The target is a plasmid stabilization system protein from an unclassified Planctomycetota bacterium, and the sequence used here may be just one domain of it.

Target sequence: MSELRLTDRALADLDEIARRSVREWSSRVAGEYLDDLNAALGRLEENPGLLRGHSDYSGRLQFYGVREHVLVCDVFDGRIFILTVWHGAMDIVGRLEKLEPQLVQEAELMARKLEKPL

The starting design, a 92-residue minibinder: MSELTEEQKKAFKEILEILKEYEEKLGDKFSEKFKEAMKKLEKALSGGGSVADIAILIAALGMLLGSDLSEEDKELLEELIEKIKEKFRKIQ

The two are predicted to dock like this:
């Protein structure tokens, strides 16, 4: 079992998705999306082995699809860090060329804070 | 073992109190949604919870902003969400 954490960036992405979802979808469909997301997070906590790679990407980040979105994750120290949530557009390689070091740094900063009193 | 820390448990309990306060301020408009959210947090406190439960709560409350709301009710929900975000950031 792995502890799941969300970076500030991932939380902001989810907040944006949530705020737009009722206007862009129905309230019922938005609720179903949230149920699917919750179930996905639970499955990942139970079994990080469900995370997947991406065909044109050779780094350490891993991915999990939920509806029209992709969870971009890093796994270390017995934790799954949700780094960001991207729409299903498949330009992952291009986005990661610039963002991966920053995304990893954000997760590593969180891990250091977890070792200290808040 | 997946257990909330004492600091995390304190934050979850504070969030429960904030939810009760805002349920009253909003009247009965979202009483079922608020009760469901509080029950999930109480279950998380009893065991097996994680900070992800708060992220899901924030998203669920954000979705209510798409409802047909008065300006006063929108402001209350925005206040609620911001208070919960503050607690969440401190425990991650």
């Amino acid at each position: 079992m792995s502890e799941l954490r969300l970076t500030d960036r991932a939380l902001a992405d989810l907040d944006e998705i949530a705020r737009r979802s009722v206007r862009e979808w129905s309230s019922r469909v938005a609720g179903e999306y949230l149920d699917d997301l919750n179930a996905a997070l639970g499955r990942l906590e139970e079994n990080p082995g469900l995370l997947r790679g991406h065909s044109d990407y050779s780094g350490r980040l891993q991915f999990y699809g939920v509806r029209e979105h992709v969870l971009v994750c890093d796994v270390f120290d017995g934790r799954i860090f949700i780094l960001t949530v991207w729409h299903g557009a498949m330009d992952i390689v291009g986005r990661l060329e610039k963002l991966e070091p920053q995304l990893v740094q954000e997760a590593e900063l969180m891990a250091r804070k977890l070792e200290k009193p808040l | 073992m997946s257990e909330l820390t004492e600091e995390q448990k304190k934050a979850f309990k504070e969030i429960l109190e904030i939810l009760k306060e805002y349920e009253e301020k909003l009247g009965d408009k979202f009483s079922e949604k608020f009760k469901e959210a509080m029950k999930k947090l109480e279950k998380a406190l009893s065991g097996g919870g994680s900070v992800a439960d708060i992220a899901i709560l924030i998203a669920a409350l954000g979705m209510l902003l798409g409802s047909d709301l008065s300006e006063e009710d929108k402001e209350l929900l925005e206040e609620l969400i911001e208070k919960i975000k503050e607690k969440f950031r401190k425990i991650q």

The target's site takes in a strand from Glu3 to Leu6, a helical stretch from Asp8 to Arg23, another from Ala30 to Glu45, and residues around Met110. The starting binder meets it mainly with its third and fourth helices.

All structures and binding effects described here are computed predictions, not measurements. Each trial makes one substitution in the baseline, the best design so far, which at first is the starting design.

## Trial 1: position 92

In what direction, if any, does phenylalanine in place of the binder's Gln92 move binding?

Prediction: Sharply downward. Gln92, the binder's last residue, hydrogen-bonds to the backbone of target Leu6 and touches Leu6 and Met110. Phenylalanine rests against Arg5 and Met110, but its ring cannot make that bond, which probably explains the loss.

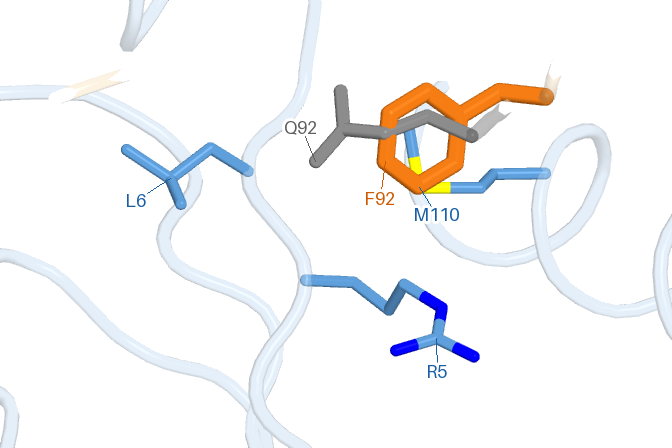
Phenylalanine (orange) in place of Gln92 (gray), with target Arg5, Leu6 and Met110 (blue). Here and below, any dashes link polar atoms that lie close in one sampled model; the description keeps to bonds found in a majority of the models.

## Trial 2: position 88

Does the binder hold the target better with glutamate in place of Phe88?

Prediction: No, far worse. On the fourth helix, Phe88 lies against target Leu11, which glutamate only grazes. Trading a nonpolar ring for a charge probably leaves that leucine poorly covered.

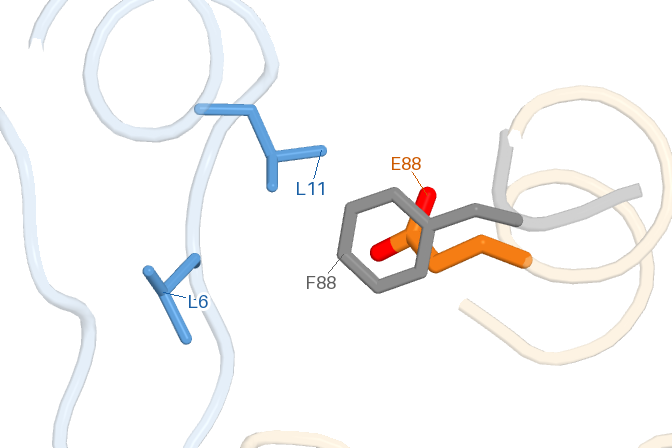
Glutamate in place of Phe88, with target Leu6 and Leu11.

## Trial 3: position 58

Is phenylalanine in place of Ile58 a gain-of-binding substitution?

Prediction: No, it loses binding. Both side chains reach target Leu11 from the third helix, but the salt bridge from binder Lys85 to target Asp15 disappears. The ring may be too bulky here, though the contacts do not establish that.

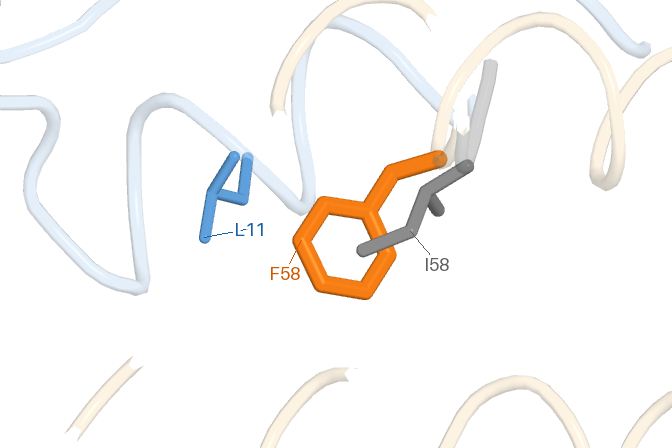
Phenylalanine in place of Ile58, with target Leu11.

## Trial 4: position 2

Does lysine in place of the binder's Ser2 enhance affinity over the baseline?

Prediction: Yes, it is enhanced. Ser2, in the opening loop, has no lasting hold on the target, while the longer lysine reaches Glu3. Elsewhere, binder Lys40 pairs with target Asp35, and binder Ala52 and Ala59 meet Leu41 and Leu14, although Lys85 loses its bridge to Asp15. The gain may come from the added reach or from this wider adjustment. Lys2 joins the baseline.

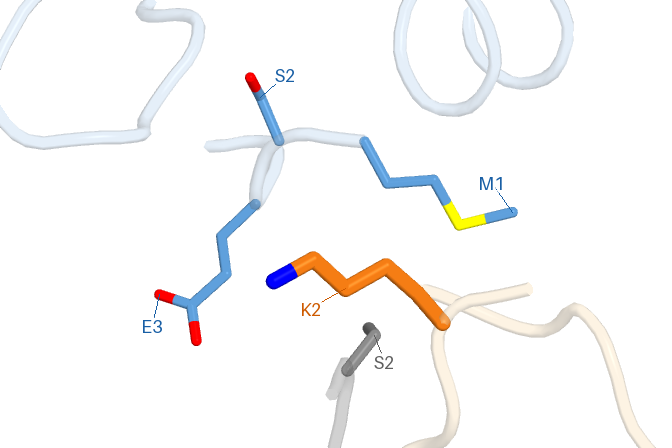
Lysine in place of binder Ser2, with target Met1, Ser2 and Glu3.

## Trial 5: position 50

Would you keep glycine in place of Ser50, or drop it?

Prediction: Drop it; binding suffers. Ser50, in the loop before the third helix, hydrogen-bonds to target Glu45. Glycine loses that contact and may also loosen the loop, and either effect could account for the decline.

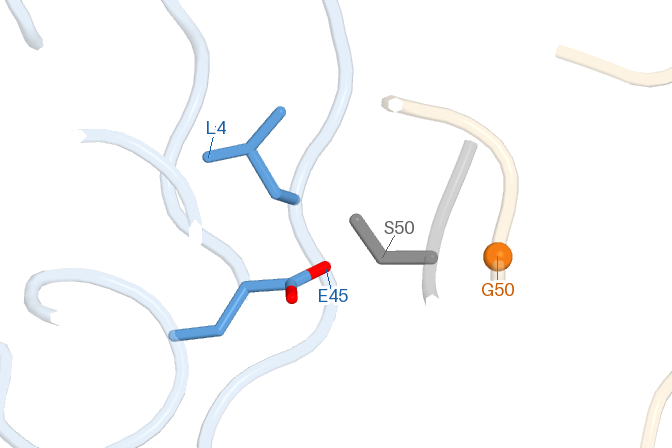
Glycine in place of Ser50, with target Leu4 and Glu45.

## Trial 6: position 56

Which way, if at all, does lysine in place of Ile56 shift binding?

Prediction: Downward. In the baseline, Ile56 on the third helix nestles against target Asn38 and Leu41. Lysine keeps only Asn38, and binder Ala52 also parts from Leu41. A charged tip likely suits this leucine-rich patch poorly.

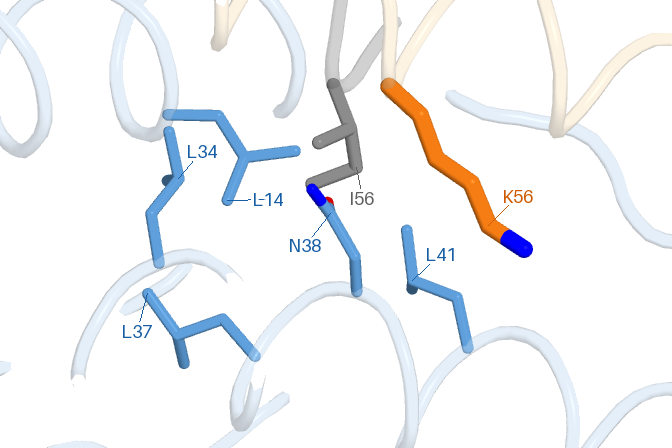
Lysine in place of Ile56, with target Leu34, Leu37, Asn38 and Leu41.

## Trial 7: position 65

Does the design bind better with valine in place of Leu65?

Prediction: Yes, far better. Leu65, on the third helix, presses against target Arg19, which the shorter valine merely brushes. On the second helix, binder Lys33 now touches target Gly31 and pairs with Asp35, while Lys40 switches from Asp35 to a hydrogen bond with Asn38. The smaller side chain may let the binder settle more favorably, but the local contact alone does not explain so large a gain. The baseline now carries Lys2 and Val65.

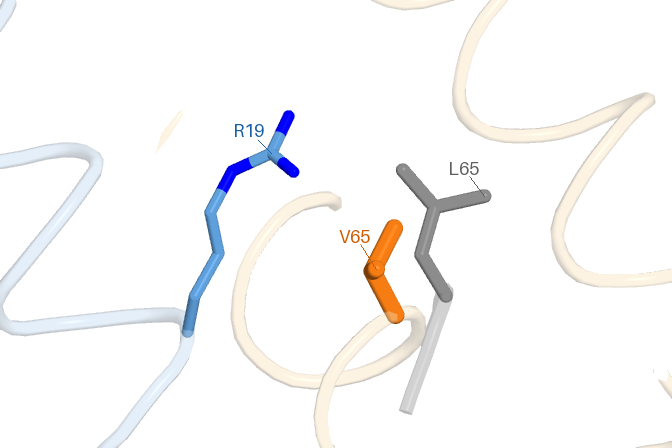
Valine in place of Leu65, with target Arg19.

## Trial 8: position 88

Does tyrosine in place of Phe88 count as a gain-of-binding substitution?

Prediction: No, binding is neutral. Tyrosine retains target Leu11, adds contact with Leu6 and hydrogen-bonds to its backbone. Meanwhile binder Arg89 loses a salt bridge to Asp8, and Gln92 leaves Arg5, perhaps offsetting those additions. Set beside the glutamate result, this suggests that the ring is what matters. Phe88 stays.

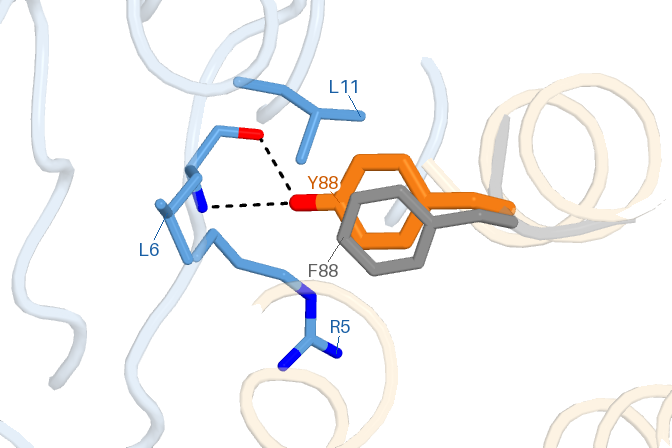
Tyrosine in place of Phe88, with target Arg5, Leu6 and Leu11.

## Trial 9: position 40

Is affinity enhanced over the baseline with glutamine in place of Lys40?

Prediction: No, it is comparable. Both residues hydrogen-bond from the second helix to target Asn38, so the positive charge seems unnecessary for this contact.

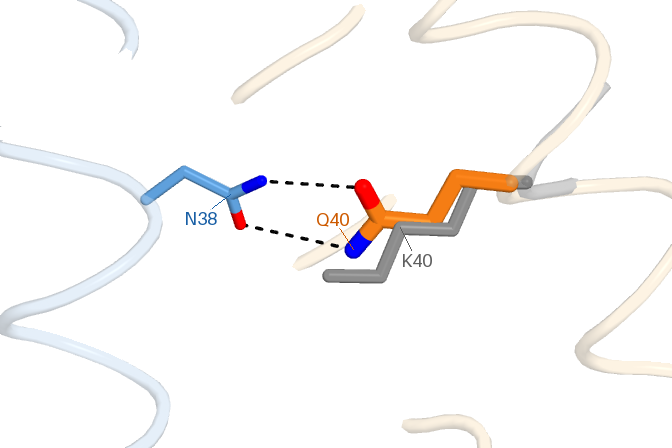
Glutamine in place of Lys40, with target Asn38.

## Trial 10: position 2

Would you keep or drop isoleucine in place of Lys2?

Prediction: Either way; binding hardly shifts. In the current baseline, Lys2 touches target Glu3 and forms a salt bridge with Glu45. Isoleucine gives up the bridge but lies along target Met1, Ser2 and Glu3, so broader contact apparently serves as well as charge. Lys2 remains.

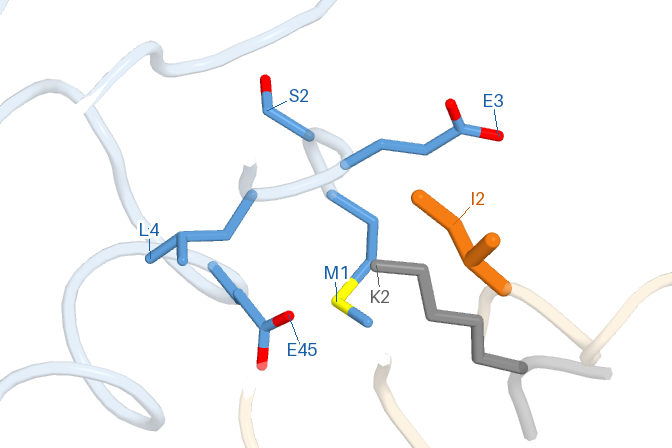
Isoleucine in place of Lys2, with target Met1, Ser2, Glu3 and Glu45.

## Trial 11: position 81

In what direction, if any, does tyrosine in place of Ile81 take binding?

Prediction: Steeply downward. Ile81, on the fourth helix, only skims target Arg19. Tyrosine leans against Asp15 and hydrogen-bonds to it, but binder Lys85 loses its bridge to that aspartate, Ile56 loses Leu34, and Lys40 loses Asn38. The large ring probably disturbs the overall fit by more than a new bond can repay.

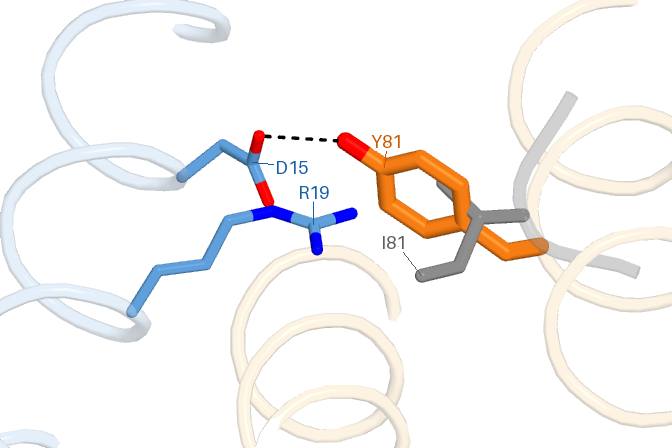
Tyrosine in place of Ile81, with target Asp15 and Arg19.

## Trial 12: position 2

Does the binder bind better with arginine in place of Lys2?

Prediction: No, about the same. Arginine still touches target Glu3 and makes its salt bridge there instead of with Glu45. Lysine, isoleucine and arginine are all larger than serine and all reach Glu3, which may be why they fare alike.

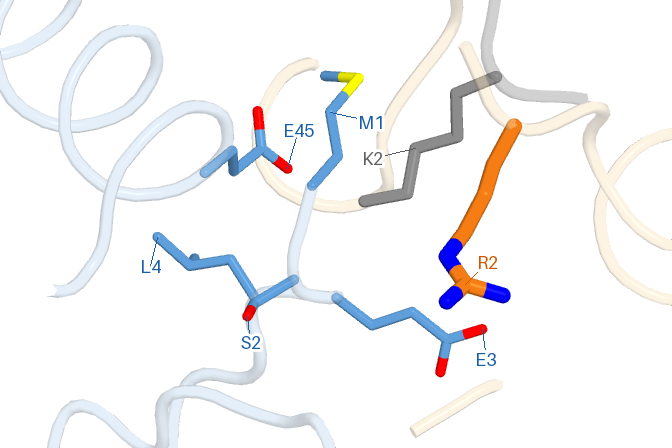
Arginine in place of Lys2, with target Glu3 and Glu45.

## Trial 13: position 33

Should alanine in place of Lys33 be considered a gain-of-binding substitution?

Prediction: No, it is neutral. Alanine forfeits the contact with target Gly31 and the bridge to Asp35, and binder Lys40 lets go of Asn38. However, binder Glu36 no longer sits near the like-charged Asp35, which may compensate. The Lys33 bridge is therefore unlikely to be the main source of valine's earlier benefit.

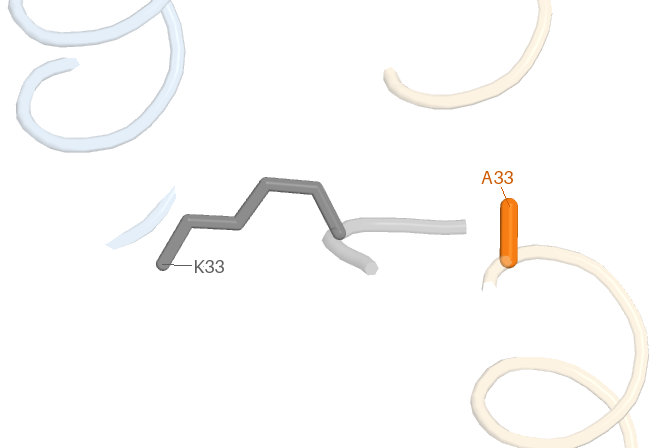
Alanine in place of Lys33, with the old binder overlaid on the new pose and no target residue near enough to draw.

## Trial 14: position 36

Does glutamine in place of Glu36 raise affinity above the baseline?

Prediction: No, affinity is comparable. Glu36, on the second helix, puts a negative charge near target Asp35, while neutral glutamine makes only glancing contact. Any repulsion here is probably mild, since removing it brings no clear benefit.

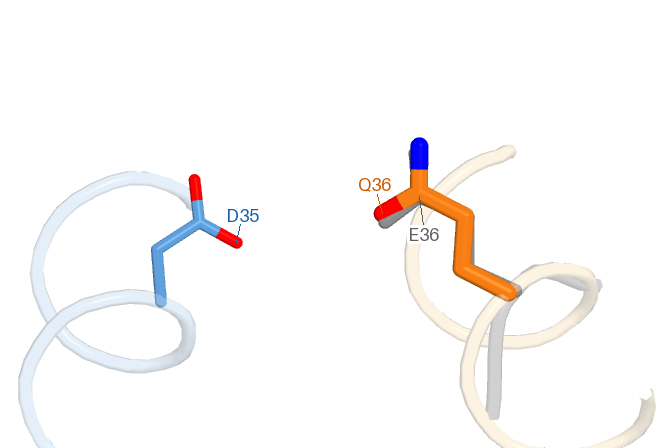
Glutamine in place of Glu36, with target Asp35.

## Trial 15: position 33

Is glutamate in place of Lys33 one to keep or to drop?

Prediction: Either would do; binding holds level. Like alanine, glutamate loses target Gly31 and Asp35 and finds no stable partner, and binder Glu36 again moves clear of Asp35. Tolerating even a charge reversal suggests that this edge of the interface contributes little.

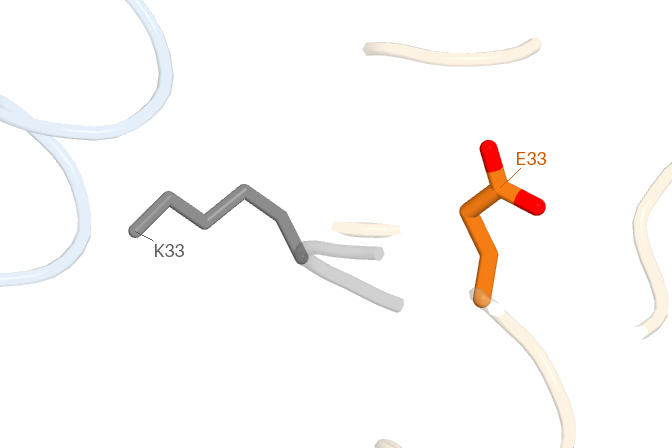
Glutamate in place of Lys33, with the old binder overlaid on the new pose and no target residue within drawing range.

## Trial 16: position 92

Where, if anywhere, does asparagine in place of Gln92 move binding?

Prediction: Nowhere; it stays put. The shorter amide loses contact with target Arg5 and Met110 but preserves the hydrogen bond to the Leu6 backbone. Phenylalanine did the reverse and fared far worse, so that bond appears to be this position's main contribution.

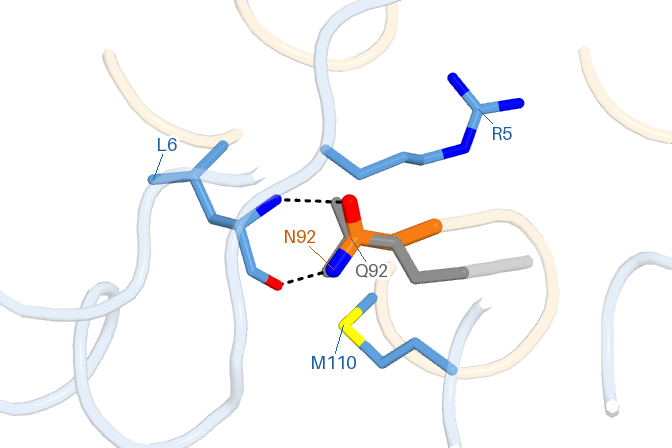
Asparagine in place of Gln92, with target Arg5, Leu6 and Met110.

## Trial 17: position 89

Does the binder grip the target better with phenylalanine in place of Arg89?

Prediction: No, much the same. Arg89, on the fourth helix, forms a salt bridge with target Asp8. Phenylalanine instead lies against Asp8 and Leu11, and binder Lys85 also meets Leu11. The added packing seems to balance the lost charge pair, and Arg89 stays.

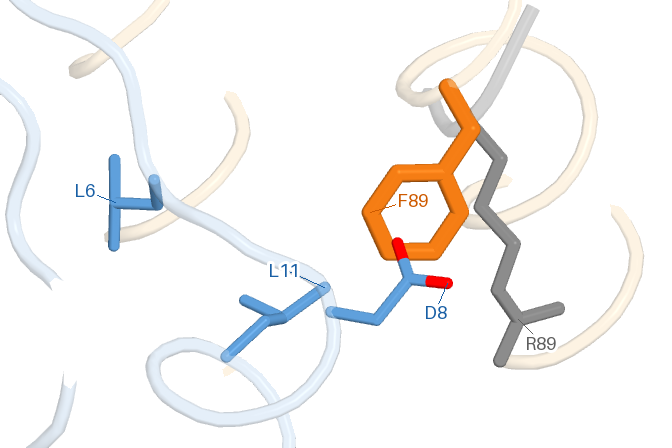
Phenylalanine in place of Arg89, with target Leu6, Asp8 and Leu11.

## What the target wants

The best design carries lysine in place of Ser2 and valine in place of Leu65. It is predicted to bind far better than the starting design, with a confidently modelled interface.

Final sequence: MKELTEEQKKAFKEILEILKEYEEKLGDKFSEKFKEAMKKLEKALSGGGSVADIAILIAALGMLVGSDLSEEDKELLEELIEKIKEKFRKIQ

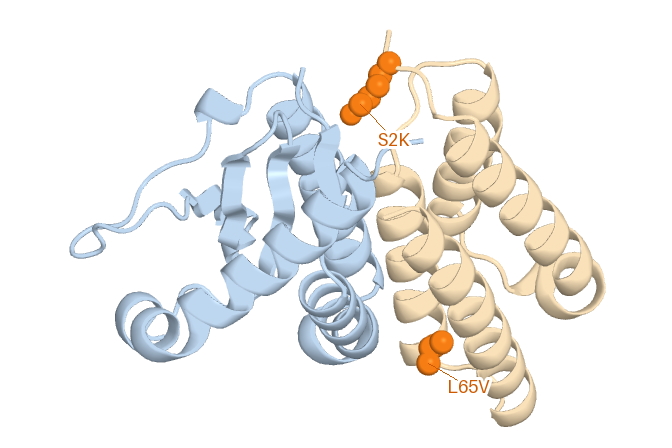
The final complex, with the target pale blue, the binder pale orange, and the substituted Lys2 and Val65 side chains as orange spheres.

The predictions favor nonpolar cover for the target's leucines: binder Ile56 against Leu34, Leu37 and Leu41, and Ile58 with an aromatic ring at position 88 against Leu11. Binder Ala52, Ala55 and Met63 extend this surface, though they go untested. Two polar anchors also appear to matter: Ser50 bonding to target Glu45, and an amide at position 92 bonding to the Leu6 backbone.

Valine is favored over leucine at binder position 65, near target Arg19, and position 2 does well with a larger side chain that reaches Glu3, charged or not. Positions 33, 36, 40 and 89 tolerate the substitutions tried, so their charges look individually dispensable.

The predictions argue against a charge at binder position 56 or 88, glycine at 50, and an aromatic ring at 58, 81 or 92.